Recognition of HypB by a helical minibinder

A binder at this site on the bacterial hydrogenase maturation factor HypB faced a mixed surface. Nonpolar side chains on helices and loops lay among charged groups and exposed backbone, so burying the former risked stripping water from the latter without offering a partner in return.

Target sequence: MLQIEMDVLSKNNQLAAHNREHFDDAHILALNLVSSPGSGKTTLLTNTLHLIGKNLPCAVIEGDQQTTNDAERIRATGVPAIQVNTGKGCHLDAQMVHDAMHRLPLPAGSLLFIENVGNLVCPAGFDLGERHKIAVLSVTEGEDKPLKYPHMFAAASLMIINKIDLLPYLDFDVEACVANARRVNPHIEVIALSARTGEGMESWLSWLEKQLTALAQALTPPSLPLAES

Starting binder, 86 residues: MIDEVVKVLEEFMDDEDLEEFYELLEDVEEDQDEDDFIEFPLFLKNFMSYLKLQNGGDEDIEEFLEEMKEAMEEVLEYFENKILKN

Computed backbone of the complex, before any changes:
Amino acid sequence: MLQIEMDVLSKNNQLAAHNREHFDDAHILALNLVSSPGSGKTTLLTNTLHLIGKNLPCAVIEGDQQTTNDAERIRATGVPAIQVNTGKGCHLDAQMVHDAMHRLPLPAGSLLFIENVGNLVCPAGFDLGERHKIAVLSVTEGEDKPLKYPHMFAAASLMIINKIDLLPYLDFDVEACVANARRVNPHIEVIALSARTGEGMESWLSWLEKQLTALAQALTPPSLPLAES
Amino acid sequence: MIDEVVKVLEEFMDDEDLEEFYELLEDVEEDQDEDDFIEFPLFLKNFMSYLKLQNGGDEDIEEFLEEMKEAMEEVLEYFENKILKN
């Protein structure tokens, strides 16, 4: 490992640990959405927020290499969002997340989405303090993407296959894509959906609810102490 | 030497990989600080892991991949030294 690599990642990982402690103390579920460009990640996020944003405090950190209107699309859902410009960088880092999260309303039990830059390589190396990395790809991409980006798919808890409404028009083999992801990460969960049509969104929302429940249980002592003896 | 190693790595990249590789190579050649440099080794390490997944299990291919790993490390050390010197 190069000296520069060790120095940069060591500094980042220290900040990521502080972010994680803050998220845990405040009972915030932080999710890092990663993809190639064109996956439909922003549409998935905005449609998710339309479905859950009234009943669950949500916030968004939007990473971007150049100024775009993605943060404005997110704010149109009624959810607070802050845009972080990464300049030439193809990833967010823990310092950027640290600075952004302190400018967002994040009450206890909040769901924080971190929409990363559209890149499947660099974000795999940068811990932000998030609970899960979620890899989003579409059926318009190749089913070998999980093999092409093994570090990202090894780090991801969930792969979302988006745009399944297009499957009748394409030669995309969903089972092959899942098999490729499982070669890299045998434990990765998979959800196939269409953010545009709503198909499969119930599985995604159920997964989110399960993660919120699991976080609450992990951070709360058992209500029935067994060792009072 | 560096040009030769880079040309060997290029033979195994598709168009998407080549586009990103040249962009990163341009960035490290022009004027990079340590934070900008980090993306280049991350790209190359990911690419070597991909090649191993596609071609692992053949003794001749494994020997070739070890040579490629050594070449990659030389390229990375060259650019690190250039950055640390400036």
């Amino acid at each position: 490992m190069l000296q520069i690599e060790m120095d940069v990642l060591s500094k980042n990982n220290q900040l990521a640990a502080h972010n994680r402690e803050h998220f845990d103390d405040a009972h915030i579920l932080a999710l890092n959405l990663v993809s190639s460009p064109g996956s439909g990640k922003t549409t998935l996020l905005t449609n998710t927020l339309h479905l859950i944003g009234k009943n669950l405090p949500c916030a968004v950190i939007e990473g971007d290499q150049q100024t775009t209107n993605d943060a404005e699309r997110i704010r149109a859902t009624g959810v607070p969002a802050i845009q972080v410009n990464t300049g030439k960088g193809c990833h967010l880092d823990a310092q950027m997340v640290h600075d952004a999260m302190h400018r967002l309303p994040l009450p206890a039990g909040s769901l924080l989405f971190i929409e990363n830059v559209g890149n499947l390589v660099c974000p795999a190396g940068f811990d932000l303090g998030e609970r899960h990395k979620i890899a989003v790809l579409s059926v318009t991409e190749g089913e070998d993407k999980p093999l092409k980006y093994p570090h990202m798919f090894a780090a991801a808890s969930l792969m979302i296959i988006n745009k399944i409404d297009l499957l009748p028009y394409l030669d995309f083999d969903v089972e092959a894509c899942v098999a490729n992801a499982r070669r890299v990460n045998p434990h990765i969960e998979v959800i196939a959906l269409s953010a545009r049509t709503g198909e499969g969104m119930e599985s995604w929302l159920s997964w989110l609810e399960k993660q919120l429940t699991a976080l609450a249980q992990a951070l709360t002592p058992p209500s029935l102490p067994l060792a009072e003896s | 030497m560096i040009d030769e190693v880079v040309k060997v790595l290029e033979e195994f990249m598709d168009d998407e990989d080549l586009e990103e590789f040249y962009e990163l190579l341009e960035d490290v050649e022009e004027d990079q600080d340590e934070d900008d440099f980090i993306e280049f080794p991350l790209f190359l390490k990911n690419f070597m892991s991909y090649l191993k997944l596609q071609n692992g299990g053949d003794e001749d291919i494994e020997e070739f991949l070890e040579e490629m790993k050594e070449a990659m490390e030389e390229v990375l050390e060259y650019f690190e030294n250039k950055i640390l010197k400036n």

All structures were computed, and every binding outcome is a prediction drawn from a modelled interface, not a measurement. Each variant was made from the best design so far, called the parent, and compared with it.

At the start, the binder's helix 3 ran from target L2 and I4 past F126 to L147 and H151. Helix 4 also covered target L2 and I4, while binder D14, E16 and D17 formed salt bridges with target K148.

Relative to the parent, I38->L/Y50->H was predicted to bind far worse. In helix 3, I38 had packed against target E5, V8 and F126, and Y50 against target L147 and K148. The variant could not be placed reliably, so contacts offered no explanation.

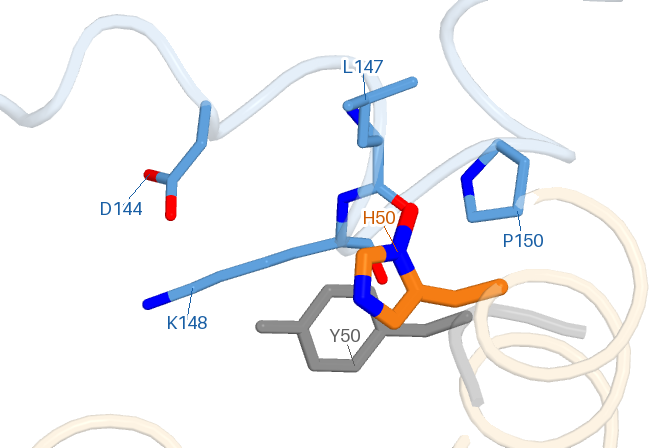
Y50->H near target L147, K148 and P150, with the old side chain gray, the new one orange and target residues blue. The close-ups each come from a single predicted structure, whose polar contacts are dashed; the text goes by what most predictions agree on, which may be fewer bonds.

F43->Y/E80->L left the modelled binder about as potent as the parent. Y43 settled against target V121, which F43 had only grazed. In helix 4, L80 gave up the glutamate's hydrogen bonds to the backbone of target Q3 and I4 and packed on I4, E5 and V8. The pose shifted, and gains and losses may have cancelled.

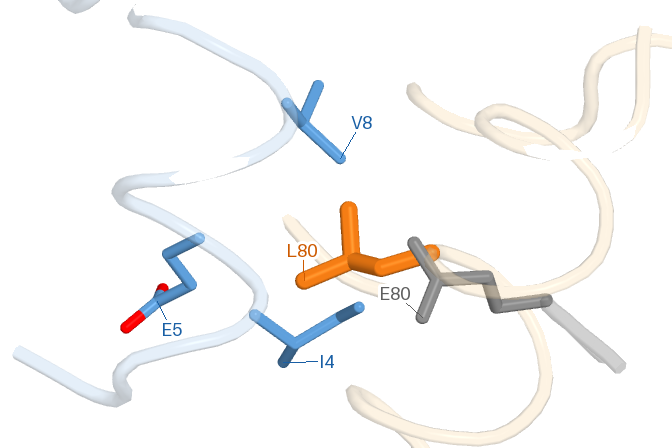
E80->L beside target I4, E5 and V8, with the old binder laid onto the new pose.

Under E16->W/E34->Y, predicted affinity moved downward. E16, in helix 2, had paired with target K148, and E34, in helix 3, had rested on target I4. Neither aromatic replacement found a steady partner, so nothing apparently repaid the lost salt bridge.

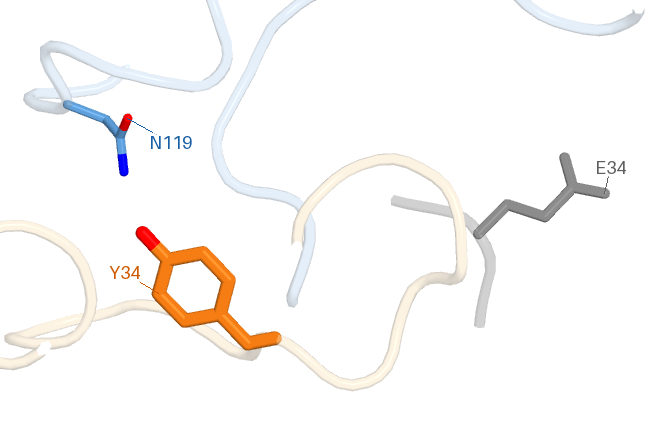
E34->Y with target N119, the old binder laid onto the new pose.

Compared with the parent, D14->L/Y50->M was expected to bind far worse. The loop residue L14 still touched target K148 but could not pair with its charge, and M50 kept K148 while losing target L147. Replacing charge pairing with nonpolar contact may have been costly.

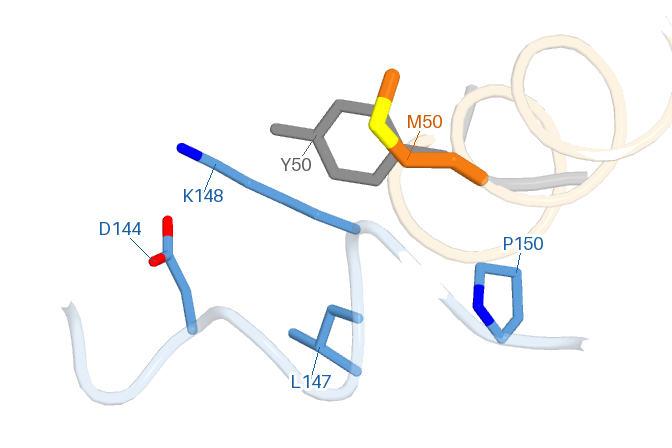
Y50->M near target D144, L147, K148 and P150.

E20->R/E80->K rendered the binder less potent in the prediction. Position 20, in helix 2, went from brushing target N119 to having no stable contact. K80 still packed on target I4 but, unable to accept hydrogen bonds as a carboxylate does, lost those to the target backbone. Binder I83 and L84 also left I4.

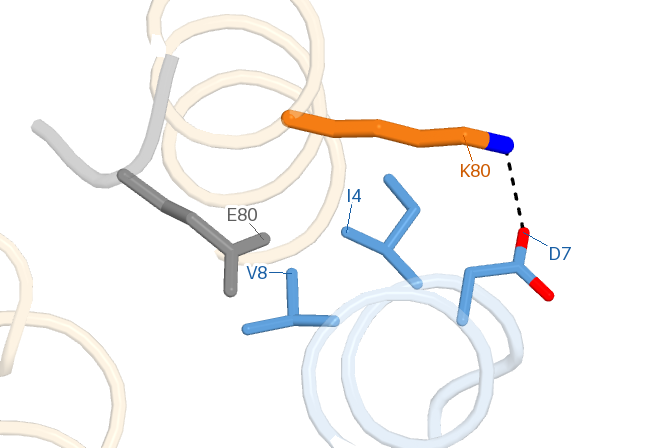
E80->K near target I4, D7 and V8, with the old binder laid onto the new pose.

With E20->L/E80->I, computed affinity fell. L20 reached target K148, while I80 retained only its packing on target I4, and binder Y50 lost target L147. Unlike the earlier leucine, isoleucine found no new partners to offset the backbone hydrogen bonds, which may explain the difference.

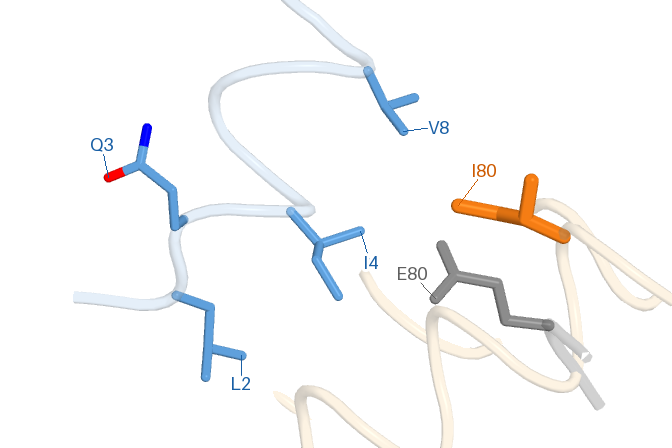
E80->I beside target L2, Q3, I4 and V8.

Relative to the parent, E16->P/L53->F was predicted to bind far worse, and no trustworthy pose emerged. L53, in helix 3, had packed on target L147 and P150, its backbone hydrogen-bonding to target R183. A ring may have fitted poorly there, while proline removed a charge that had paired with target K148.

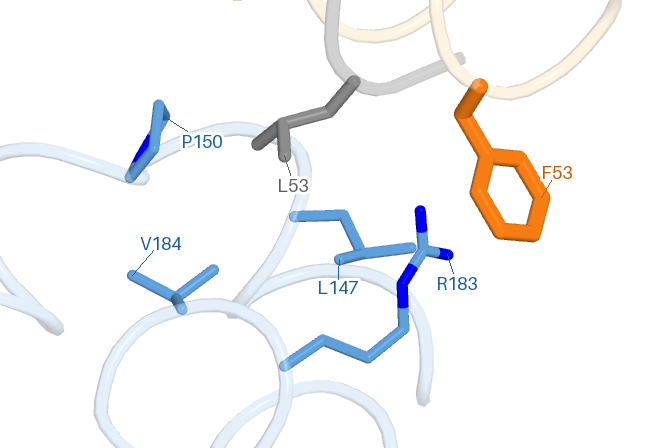
L53->F near target L147, P150, R183 and V184, with the variant laid onto the earlier design's pose.

E16->Y/K45->Y made the modelled binder less potent. Y16 had no steady contact, and Y45, in helix 3, traded a salt bridge with target E5 for packing on target I4 and H151. The pose shifted and binder E80 lost its hydrogen bonds to the target backbone. Aromatic surface seemed a poor substitute for these charges.

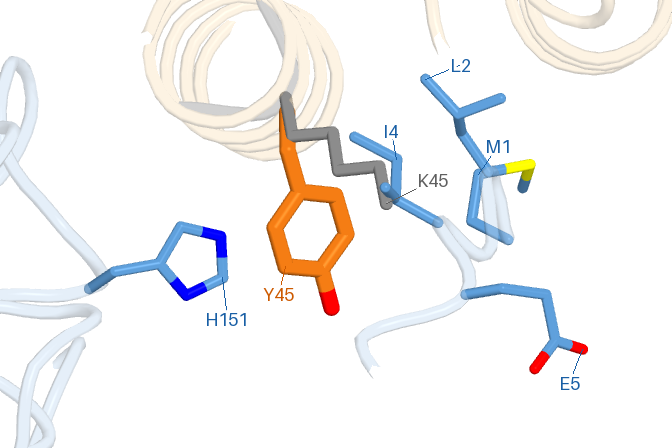
K45->Y among target L2, I4, E5 and H151.

Under D27->K/E73->D, predicted affinity moved upward, and this variant became the parent. D27, in helix 2, had scarcely reached target K88, whereas K27 packed against it and hydrogen-bonded to its backbone. Lysine's reach plausibly mattered more than the like charges. Position 73, in helix 4, had no steady contact before or after, although an indirect contribution remained possible.

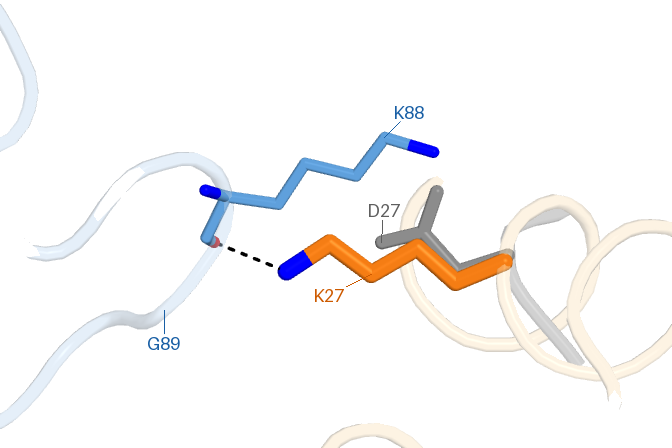
D27->K beside target K88 and G89.

Against this parent, E34->I/L42->V was expected to bind far worse. I34 kept the contact with target I4, but the shorter V42, in helix 3, left target F126 for V121. Binder K27 and E39 lost their hydrogen bonds to the backbone of target K88 and C90, respectively, suggesting that the disturbance had spread.

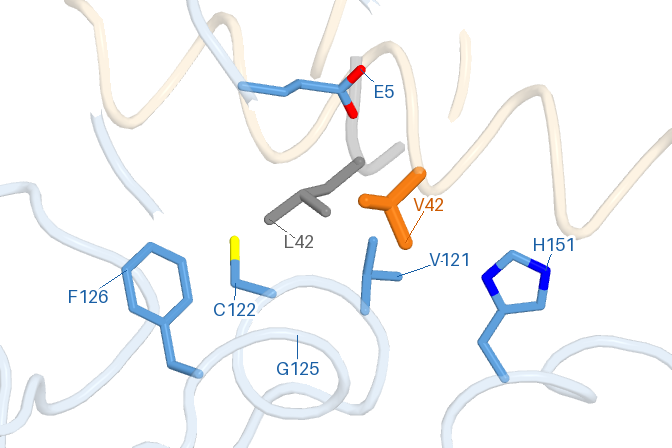
L42->V among target V121, C122, G125 and F126.

I38->R/N46->Q rendered the binder far less potent in the model. R38 only skimmed target V8, H91 and F126, perhaps because a long, charged side chain suited this largely nonpolar patch poorly. Further along helix 3, N46 had packed on target V121 and bonded to the backbone of target K148, whereas Q46 moved to target Y149 and H151.

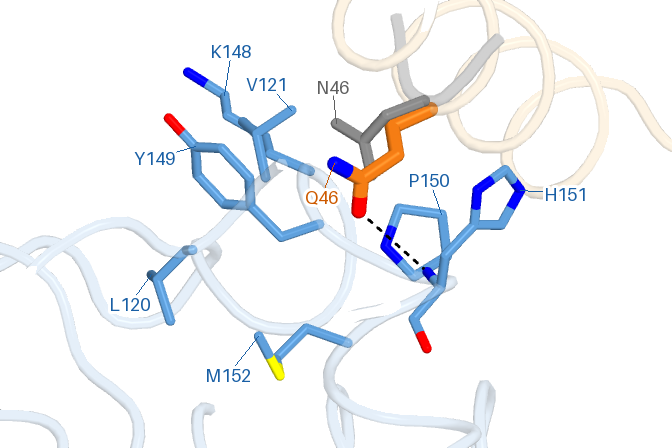
N46->Q near target V121, K148, Y149 and H151.

With I38->E/E77->D, computed affinity declined. E38 kept target F126 and hydrogen-bonded to target H91 but let go of E5 and V8, while D77 lost a marginal contact with target L2. Binder D31 and D36 gained salt bridges to target K88, apparently too little to offset the lost packing and the release of target K148 by binder E16.

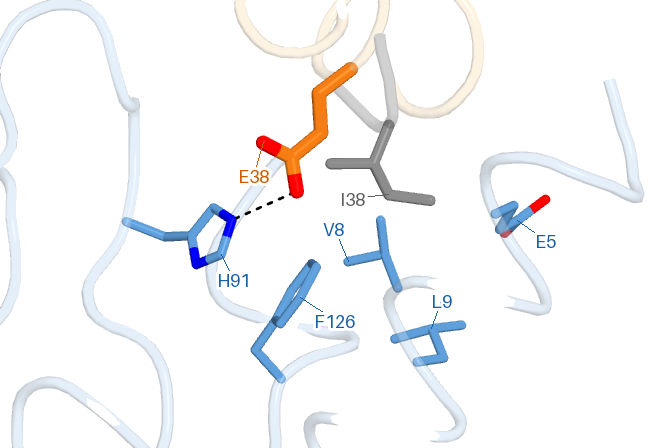
I38->E among target E5, V8, H91 and F126.

Relative to the parent, D14->E/I38->A was predicted to bind far worse. The edits lengthened an acid that had paired with target K148 and removed most of the side chain that had covered target V8 and F126. Without a dependable pose, the cause remained unresolved.

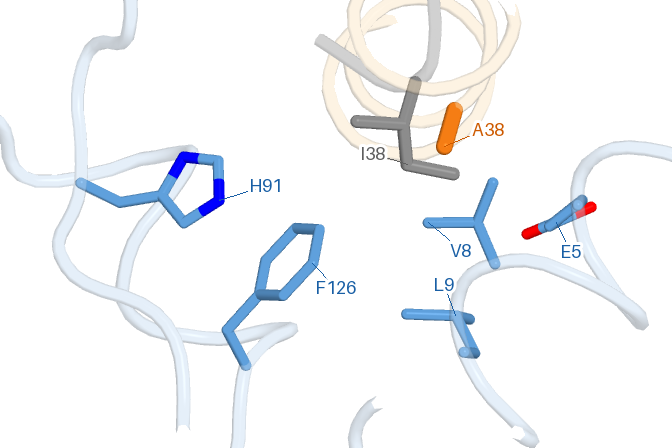
I38->A near target E5, V8, H91 and F126.

P41->V/Y50->A made the modelled binder more potent, and both edits were carried forward. V41 packed on target L2 as proline had, but restored a backbone NH that may have steadied helix 3. A50 touched target K148 and P150, and binder Q54 took over its contact with target L147. Alanine may have allowed a closer approach than tyrosine, histidine or methionine, though neither edit was tested alone.

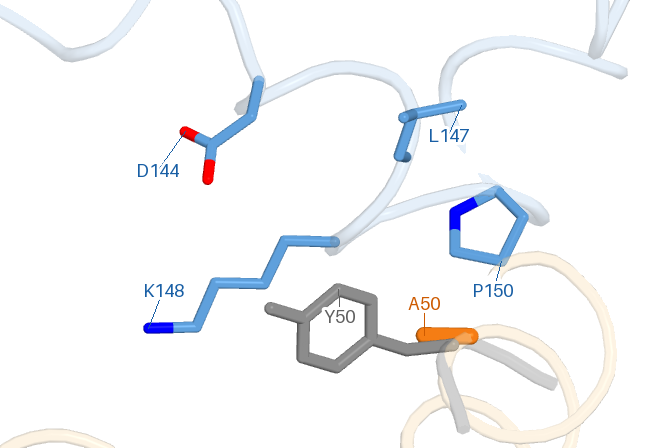
Y50->A near target L147, K148 and P150.

Under E16->L/L42->S, predicted affinity moved downward from that of the new parent. Binder positions 16 and 17 both lost their salt bridges to target K148. L42 had covered target C122, G125 and F126, while serine merely grazed V121. Like valine, it was probably too short for the patch.

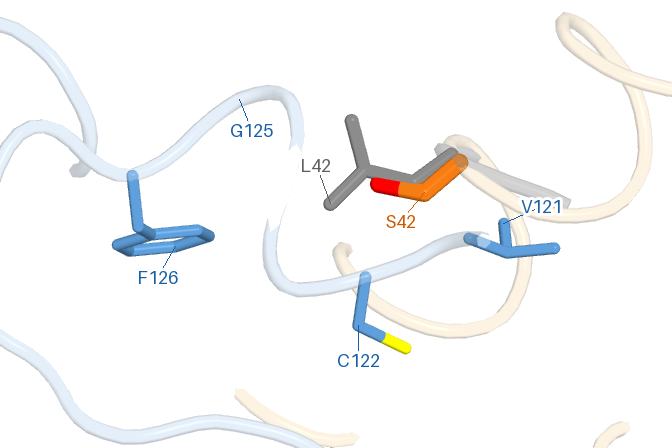
L42->S among target V121, C122, G125 and F126.

Compared with the parent, E34->P/G56->E was expected to bind about equally well, and the parent was kept. P34 only brushed target I4 and V8, while E56, in a loop, gained a salt bridge to target R183. The changes either balanced or mattered little.

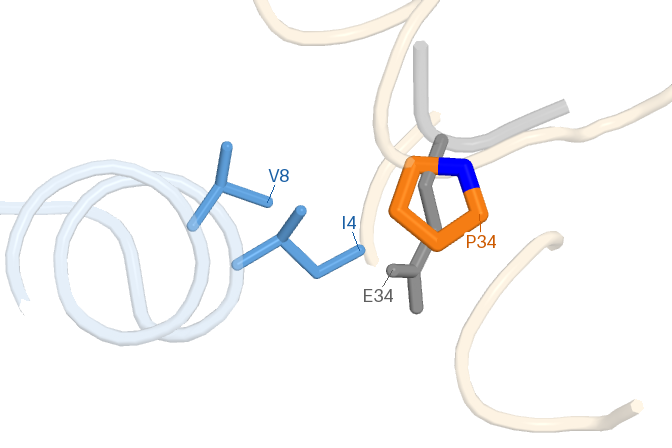
E34->P beside target I4 and V8.

F37->A/E39->F rendered the binder far less potent in the prediction. Both lay in helix 3. A37 abandoned the ring's packing on target L2 and I4. F39 packed on target C90, V121 and C122 but could not keep the glutamate's hydrogen bond to the C90 backbone. Either loss could have been responsible.

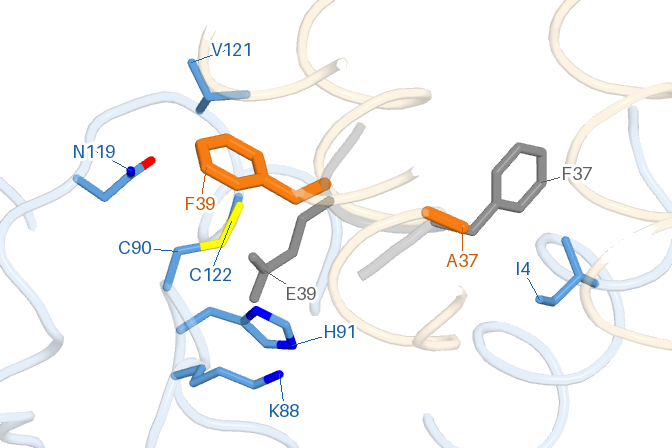
F37->A/E39->F with target I4, C90, H91, V121 and C122.

With K45->L/S49->E, computed affinity dropped. L45 lost the salt bridge to target E5, and E49, also in helix 3, packed on target P150 and H151 without serine's hydrogen bond to H151. The pose shifted, as it had with Y45, and binder F37 left target L2 and I4. The lysine may have helped hold the helix in register.

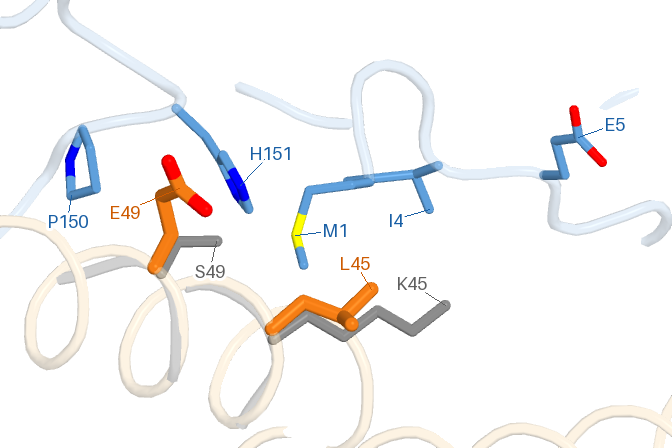
K45->L/S49->E with target I4, E5, P150 and H151.

The best design overall carried D27->K/P41->V/Y50->A/E73->D. It was predicted to bind far better than the start, with a confidently modelled interface, although the K27 contact was no longer among its steady ones.

Final binder: MIDEVVKVLEEFMDDEDLEEFYELLEKVEEDQDEDDFIEFVLFLKNFMSALKLQNGGDEDIEEFLEEMKEAMDEVLEYFENKILKN

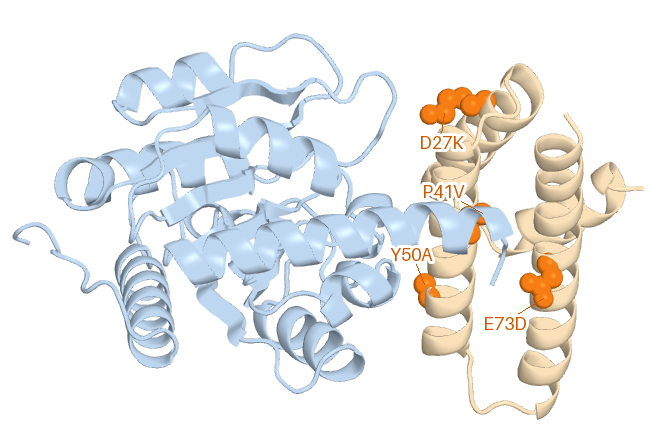
The whole final complex, with the target pale blue, the binder pale orange and side chains that differ from the start as orange spheres.

Because the edits came in pairs, individual preferences remained inferences. The predictions favored a well-fitted nonpolar face on helix 3, with F37 and V41 against target L2, I38 and L42 over target F126, and L53 on target L147. They also favored the small A50 beside target P150. Around this face they favored acids at binder positions 14, 16 and 17 for target K148, K45 for target E5, S49 for target H151, and E39, N46 and E80 for hydrogen bonds to the target backbone. Lysine at 27 accompanied a gain, and positions 34 and 80 each tolerated a replacement. The changes to avoid, by these predictions, were shortening 37 or 42, replacing the isoleucine at 38, and exchanging the charges at 14, 16 or 45 for nonpolar bulk.